Side-chain edits to a minibinder for an IclR family regulator

The target is an IclR family transcriptional regulator from Halobacteria, or possibly one domain of it: MNDHIPIKTTKTTFDLLETLVKEGEASLPELASHLEKPTSTVHDHLISLQKLGYVVKEEKTYRVSTRLLDMGESARRRMDVFPPAKREVDELATQTGEHASLAIEENGRTVLLYISKGADALDLGVSEGFRMPMPTNAPGKAILAHLPEDRIDSILNEHGLPSITEKTVTDRTALREQLAEIRERGYAADRGERVEGVRAVAVPILPEGRVQGALTISGPANRMEGKRFEAELPNLLLQSANVVEVQYTLGE

The starting design is a helical minibinder of 66 residues: MTPRERALRAAAERLIRIFEKEKARARETGDPKALRRLRALIAKYIEKFEGVLDDLVEELRRILNS

Co-folded model of the target and the binder:
């Protein structure tokens, strides 16, 4: 009941759009199957979305319109942390050869605002705009560690601590102990908690002590071990985060 | 020196170069608001690094006061 969506057709419309994004393209029968809705209902939604300019039909398949790119870019440009962090994320990817990203918190989720892939980056199957439960990943934990306690509680009450892998933290007390450790040492780690065999290190961006996001480096576990994982990558991220904090404060 | 202190030192060295560049730009344009904002930010980072990176703090003080 607390997850009630007052206008059911709005939910159906966005479930349809999400399905098209996930599949790339789909036919009417495929969409009706995925959504578990009558073909006529799905067809009416597709007609409406075509007229509104949010879906494109090509022969017998549909895809989302590039109109959504304009909407997404507009939303991202409003994030003051994005311009200064973009340059630093590109540098991190180049220097490490790995997957580097900027994340923020939005509606209690970790959101990847910007991704840059180094020469050796593992394909993580994510894109800009990707959303994750916050306890399950390094940037989410880095951000959570610096949110007010009542905000942390609100997020955990609403979203829970879902289990993604056998290594995911699912106990609130265990999570809070990790968050305290993160605050003390200055970085968060993910040792396969979201994707088996993938590790990540994240550092919060804290202009004037208020968390605005996190910078992350992710890669395969065999490259994310020892001194590299425990010191070199955290140190590099800390260096970049300080630069972002200064540029954020200067309004660049 | 600890790994964390080494990282803070590297960050401070980058910030010094940024502050020098921004101060030159603010002086060239003659924008008093930009200069005031920059001075406040430098002072904040002096406080952040004081007691840990004393040599670099002295460099920041030089930029602040010049």
């Amino acid at each position: 009941m607390n997850d009630h969506i007052p206008i059911k057709t709005t939910k159906t419309t966005f479930d349809l759009l999400e399905t098209l994004v996930k599949e790339g393209e789909a036919s009417l029968p495929e969409l009706a199957s995925h959504l578990e809705k009558p073909t006529s209902t799905v067809h009416d939604h597709l007609i409406s979305l075509q007229k509104l300019g949010y879906v494109v039909k090509e022969e017998k398949t549909y895809r989302v319109s590039t109109r959504l790119l304009d909407m997404g870019e507009s939303a991202r440009r409003r994030m003051d942390v994005f311009p200064p962090a973009k340059r630093e994320v590109d540098e991190l990817a180049t220097q490490t050869g790995e997957h580097a990203s900027l994340a923020i918190e939005e509606n209690g989720r970790t959101v990847l605002l910007y991704i840059s892939k180094g020469a050796d980056a593992l394909d993580l199957g994510v894109s800009e705009g990707f959303r994750m439960p916050m306890p399950t990943n390094a940037p989410g934990k880095a951000i959570l560690a610096h949110l007010p306690e009542d905000r942390i509680d609100s997020i955990l009450n609403e979203h829970g601590l879902p289990s993604i892998t056998e290594k995911t933290v699912t106990d609130r007390t265990a999570l809070r102990e990790q968050l305290a450790e993160i605050r003390e040492r200055g970085y968060a780690a993910d040792r396969g908690e979201r994707v088996e065999g993938v590790r990540a290190v994240a550092v919060p961006i804290l202009p004037e002590g208020r968390v605005q996001g996190a910078l992350t480096i992710s890669g395969p576990a065999n490259r994310m071990e020892g001194k590299r994982f425990e010191a070199e990558l955290p140190n590099l991220l800390l260096q970049s985060a300080n630069v972002v904090e200064v540029q954020y404060t200067l309004g660049e | 020196m600890t790994p964390r202190e080494r990282a803070l030192r590297a960050a401070a060295e980058r910030l010094i170069r940024i502050f020098e560049k921004e101060k030159a730009r603010a002086r060239e344009t003659g924008d008093p608001k930009a200069l005031r904002r920059l001075r406040a930010l430098i002072a904040k980072y002096i406080e952040k690094f004081e007691g840990v990176l004393d040599d670099l703090v002295e460099e920041l003080r030089r930029i602040l006061n010049s």

The binder's first two helices lie against the target's C-terminal helix, which offers polar Asn235, Gln239 and Asn242, then hydrophobic Val243, Val246 and Leu250. The target's acidic Glu88 sits alongside. All structures and outcomes here are computed predictions, not laboratory measurements. Each variant is built from and compared with the reference, the best design so far.

In the binder, Ile18 on helix 1 grazes target Val243 and Val246, while Arg37 and Lys48 on helix 2 hydrogen-bond to the target's Thr249 backbone and Asn242, respectively. Is a variant with Ile18 to Thr, Arg37 to Met and Lys48 to Gln expected to gain or lose affinity?

It is expected to lose affinity and is set aside. It has no reliable pose, so contacts cannot explain the loss, though methionine's side chain could not replace arginine's hydrogen bond.

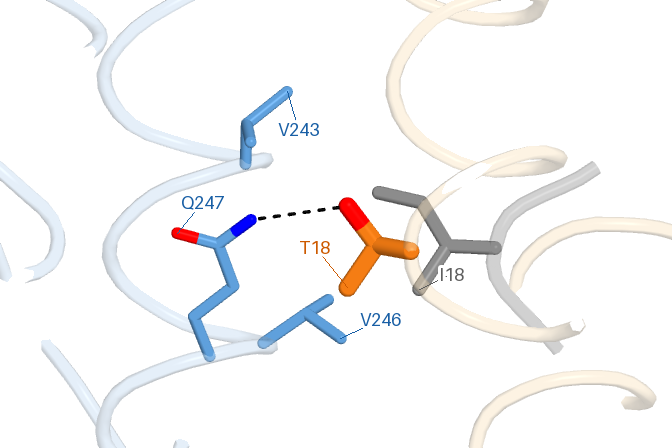
Ile18 to Thr, with the old side chain gray, the new one orange, and target Val243, Val246 and Gln247 blue. Each close-up shows one of several predicted models, with close polar atoms joined by dashes; the discussion ignores those that don't recur across predictions.

Is there any benefit from Arg37 to Trp, replacing the partner of target Thr249, together with Lys44 to Arg, at a helix 2 position that just reaches target Glu208?

None; the pair is a predicted liability, and the reference stands. The binder cannot be placed with confidence. Trading a flexible charge for a bulky ring is the more drastic edit, but neither is tested alone.

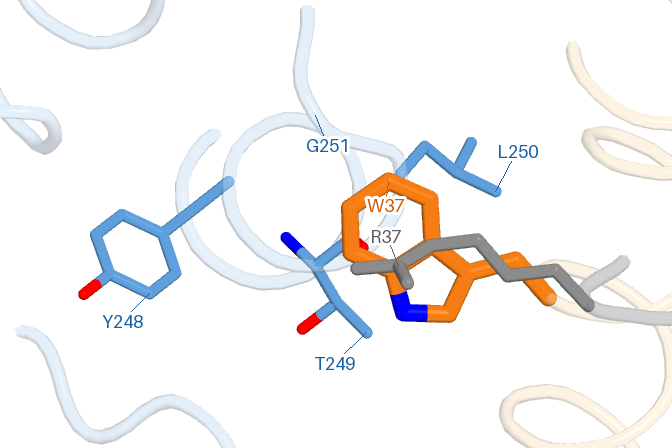
Arg37 to Trp, laid onto the earlier pose beside target Tyr248, Thr249 and Leu250.

On helix 1, Ala11 rests against target Gln239 and Asn242, while Arg14 forms a salt bridge with target Glu88 and touches Gln239 and Val243. Should Ala11 to His and Arg14 to Tyr go forward?

No; they are predicted to undermine binding. The pose is uncertain, but tyrosine cannot make a salt bridge, and two rings may crowd the target helix.

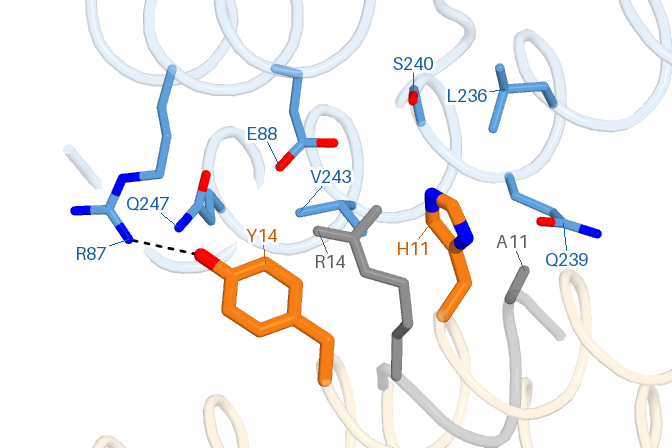
Arg14 to Tyr and Ala11 to His, near target Glu88, Gln239 and Val243.

Binder Leu15 sits on target Val243 and Val246, and Lys48 bonds to target Asn242. What is the outcome of Leu15 to Arg with Lys48 to Thr?

Predicted binding is reduced, so neither edit is kept. No dependable pose emerges; a charge pressed against two valines is a plausible cause.

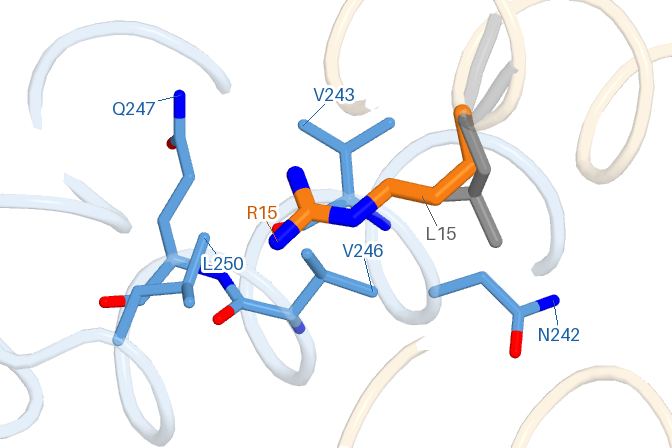
Leu15 to Arg, laid onto the earlier pose near target Val243, Val246 and Leu250.

Along helix 1, Arg14 pairs with target Glu88, Leu15 covers the valines and Glu22 touches target Leu250. After Arg14 to Gly, Leu15 to Asn and Glu22 to His, does predicted binding go down?

Yes, predicted binding falls, and the starting design remains the reference. The placement is unreliable, but the edits remove both a positive charge and a hydrophobic side chain, and glycine may loosen the helix.

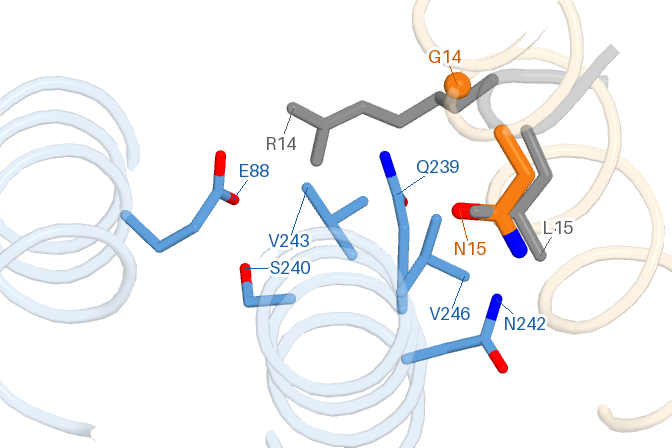
Leu15 to Asn and Arg14 to Gly, near target Glu88, Val243 and Val246.

Pro3, at the start of helix 1, makes a backbone hydrogen bond to target Asn235, while Leu56 on helix 3 has no lasting target contact. Does any benefit come from Pro3 to Phe and Leu56 to Tyr?

Yes, a large predicted benefit, and this variant becomes the reference. Phe3 nestles among target Tyr187, Pro234, Asn235 and Leu238. Binder Arg4 gains hydrogen bonds to the backbone of target Arg183 and Glu184, and Ala7 meets target Leu238, although Lys48 loses its bond to Asn242. Since Tyr56 makes no steady contact, burial of the phenylalanine ring is the likelier explanation, though the edits are not separated.

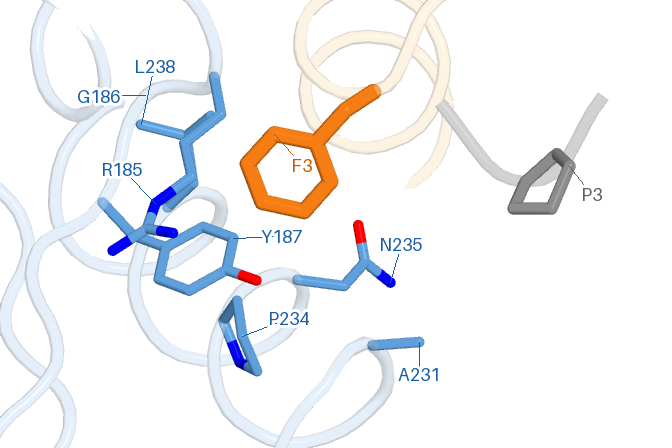
Pro3 to Phe, with the old binder laid onto the new pose, near target Tyr187, Pro234, Asn235 and Leu238.

Binder Ala11 now touches target Gln239, and Glu22 still meets target Leu250. Do Ala11 to Thr and Glu22 to His raise or lower predicted affinity?

They are predicted to raise it, and both carry forward. Thr11 keeps the Gln239 contact and hydrogen-bonds to target Asn242, while His22 lies against target Leu250 and Glu252. A small hydroxyl side chain may suit the amides, and removing a negative charge near Glu252 may also help.

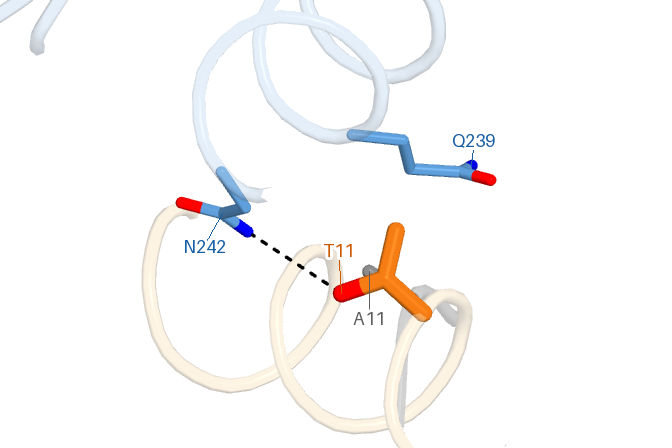
Ala11 to Thr beside target Gln239 and Asn242.

Thr11 and His22 hold those contacts, and between them Ile18 leans on target Gln247. Should Thr11 to Leu, Ile18 to Trp and His22 to Arg be adopted?

No; they are expected to weaken binding greatly. No trustworthy pose is found. Leucine cannot supply threonine's hydrogen bond, and three larger side chains on one face may keep the helices apart.

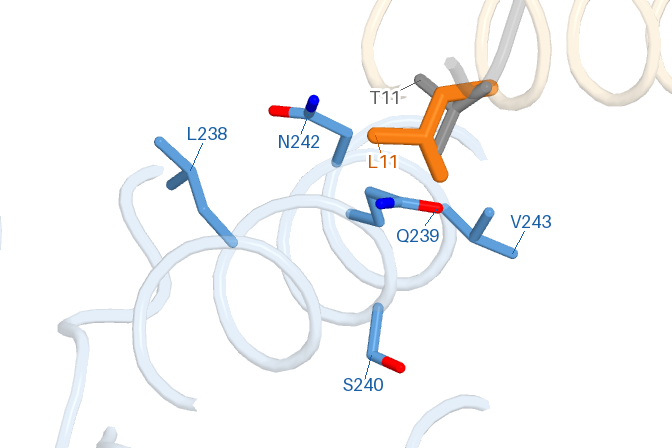
Thr11 to Leu, laid onto the earlier pose near target Gln239, Asn242 and Val243.

Binder Arg4 bonds to the backbone of target Arg183, while Arg37 now only brushes target Thr249 and Leu250. What comes of Arg4 to Leu with Arg37 to Ile?

Predicted binding drops sharply, and the reference stays. Leu4 settles on target Glu232 and Asn235, and Ile37 remains marginal. The pose shifts, taking Phe3 away from target Tyr187, Pro234 and Asn235. Losing that packing without a replacement may account for the drop.

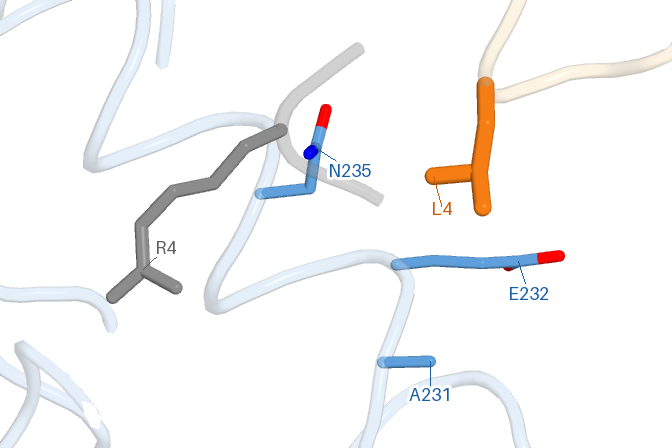
Arg4 to Leu, with the old binder laid onto the new pose, near target Ala231, Glu232 and Asn235.

On helix 1, Arg4 has that same backbone bond, Leu8 skims target Asn242, and Arg14 forms salt bridges with target Glu88 and Glu91 while touching Val243. After Arg4 to Glu, Leu8 to Met and Arg14 to Lys, does modelled binding go down?

No, it is predicted to go up, and all three edits enter the reference. Glu4 rests on target Asn235, Met8 grazes Gln239, and Lys14 keeps arginine's partners. The pose shifts and Phe3 again leaves Tyr187, Pro234 and Asn235, but this time it finds target Glu232 and Leu236, while Arg37 settles against target Thr249. This repacking may explain the gain, which cannot be assigned to one edit.

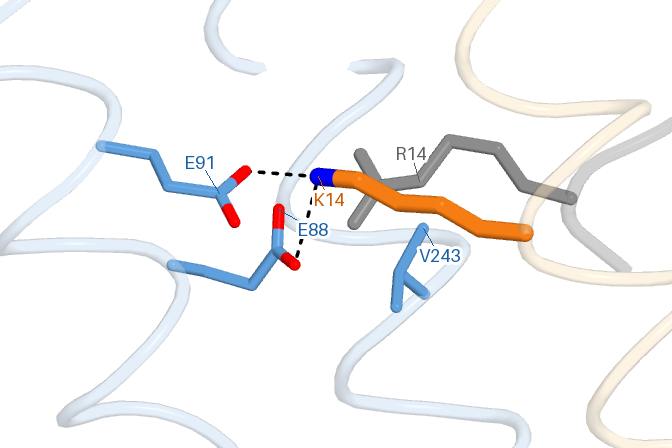
Arg14 to Lys beside target Glu88, Glu91 and Val243.

With Glu4 on target Asn235, and Leu38 of helix 2 on target Leu250, is there any benefit from Glu4 to Ala and Leu38 to Ile?

None; they are a computed liability and are dropped. Ile38 still reaches Leu250, but Ala4 hardly meets Asn235, suggesting that alanine is too short there.

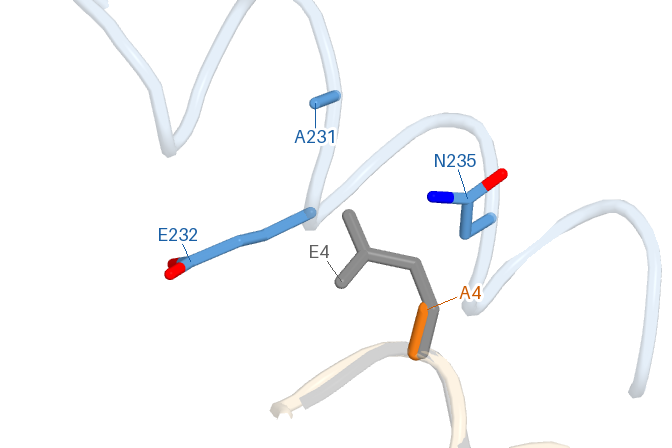
Glu4 to Ala near target Ala231, Glu232 and Asn235.

Binder Phe3 covers target Glu232 and Leu236, with Glu4 and Leu38 placed as before. Should Phe3 to Leu, Glu4 to Lys and Leu38 to Phe go forward?

No; modelled binding is far weaker. Leu3 loses Leu236 and only skims Glu232, whereas Lys4 and Phe38 retain their predecessors' partners. Binder Arg37 even gains a salt bridge with target Glu208. The missing ring at position 3 is a likely cause, though the charge reversal beside it may contribute.

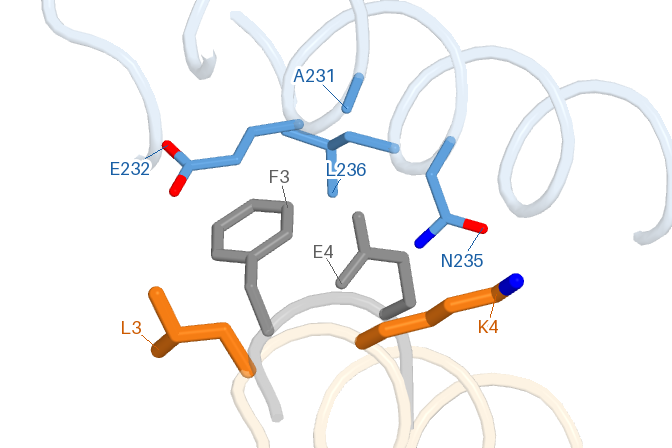
Glu4 to Lys and Phe3 to Leu, near target Glu232, Asn235 and Leu236.

Phe3 lies on that same patch, Thr11 touches target Gln239, and Lys14 pairs with target Glu88 and Glu91. What is the outcome of Phe3 to Tyr, Thr11 to Gln and Lys14 to Asn?

The prediction is a large reduction in binding, so none is kept. Tyr3 touches Glu232 and bonds to its backbone but leaves Leu236, Gln11 stays on Gln239, and Asn14 scarcely reaches target Glu88 and Val243. Binder Glu4 loses Asn235, and Lys48 loses the Asn242 bond that the reference has regained. The vanished salt bridges and reduced ring packing probably outweigh the new hydrogen bond.

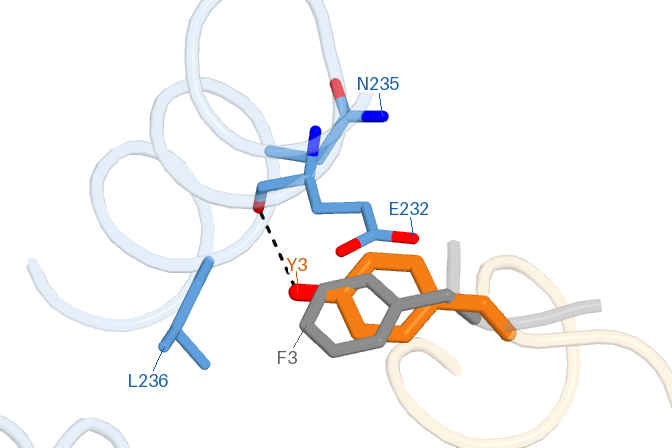
Phe3 to Tyr beside target Glu232, Asn235 and Leu236.

Toward opposite ends of helix 1, Glu4 meets target Asn235 and His22 meets target Leu250. Does computed binding go down after Glu4 to Ser and His22 to Trp?

Yes, predicted binding falls steeply, and the reference holds. Ser4 hydrogen-bonds to Asn235, and Trp22 lies against target Leu250 and Gly251. These contacts do not explain the loss.

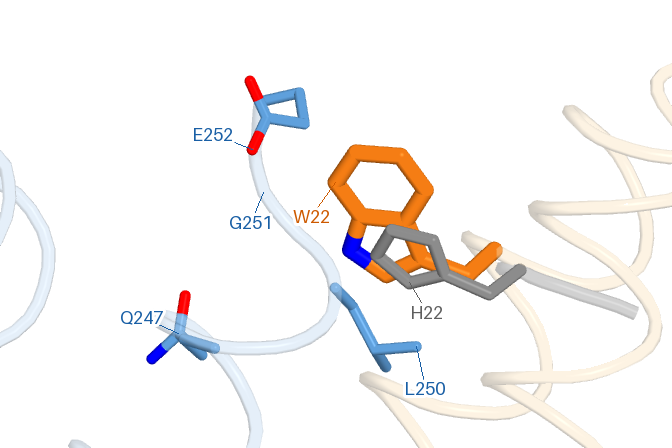
His22 to Trp near target Gln247, Leu250, Gly251 and Glu252.

Binder Lys14 engages target Glu88, Glu91 and Val243, and His22 touches target Leu250. Is Lys14 to Arg with His22 to Leu expected to gain or lose affinity?

It is expected to lose a great deal and is discarded. Its pose is unresolved. Arginine makes the same salt bridges in an earlier reference, so suspicion falls on leucine near the target's charged end, though arginine might fit the shifted pose less well.

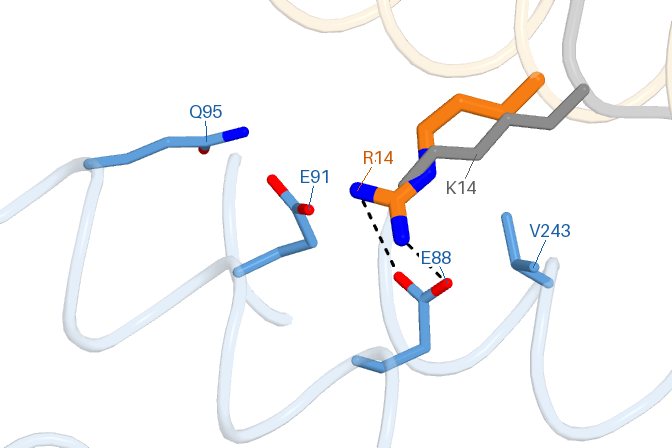
Lys14 to Arg near target Glu88, Glu91, Gln95 and Val243.

The best design overall carries Pro3 to Phe, Arg4 to Glu, Leu8 to Met, Ala11 to Thr, Arg14 to Lys, Glu22 to His and Leu56 to Tyr. It has a confidently modelled interface and is predicted to bind far better than the start: MTFEERAMRATAEKLIRIFEKHKARARETGDPKALRRLRALIAKYIEKFEGVLDDYVEELRRILNS

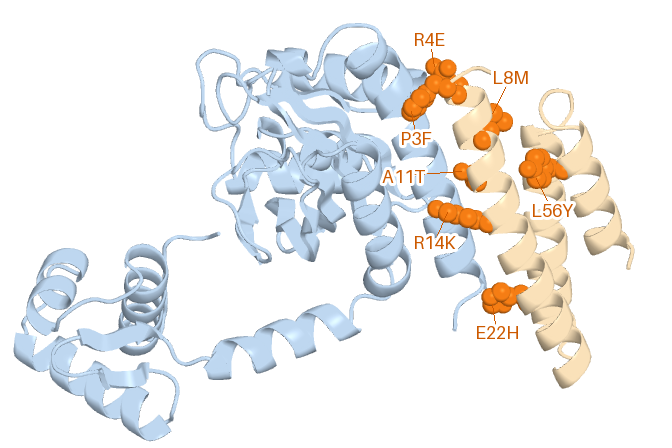
The whole final complex, with the target pale blue, the binder pale orange and side chains that differ from the start as orange spheres.

What does this target want from a binder? The predictions favor hydrophobic cover for target Val243, Val246 and Leu250, supplied by binder Leu15, Phe19, Leu38, Leu41 and Tyr45, with Tyr45 and Lys48 hydrogen-bonding to target Asn242. Along helix 1, they favor phenylalanine at 3 against target Leu236, glutamate at 4 against Asn235, compact threonine at 11 against Gln239, a positive charge at 14 facing Glu88 and Glu91, and histidine at 22 against Leu250.

Because the edits come in groups, advice on single positions is an inference. The predictions argue against replacing binder Phe3, adding bulk at 11, removing the charge at 14, putting a polar or charged side chain at 15, or exchanging His22 for arginine, tryptophan or leucine.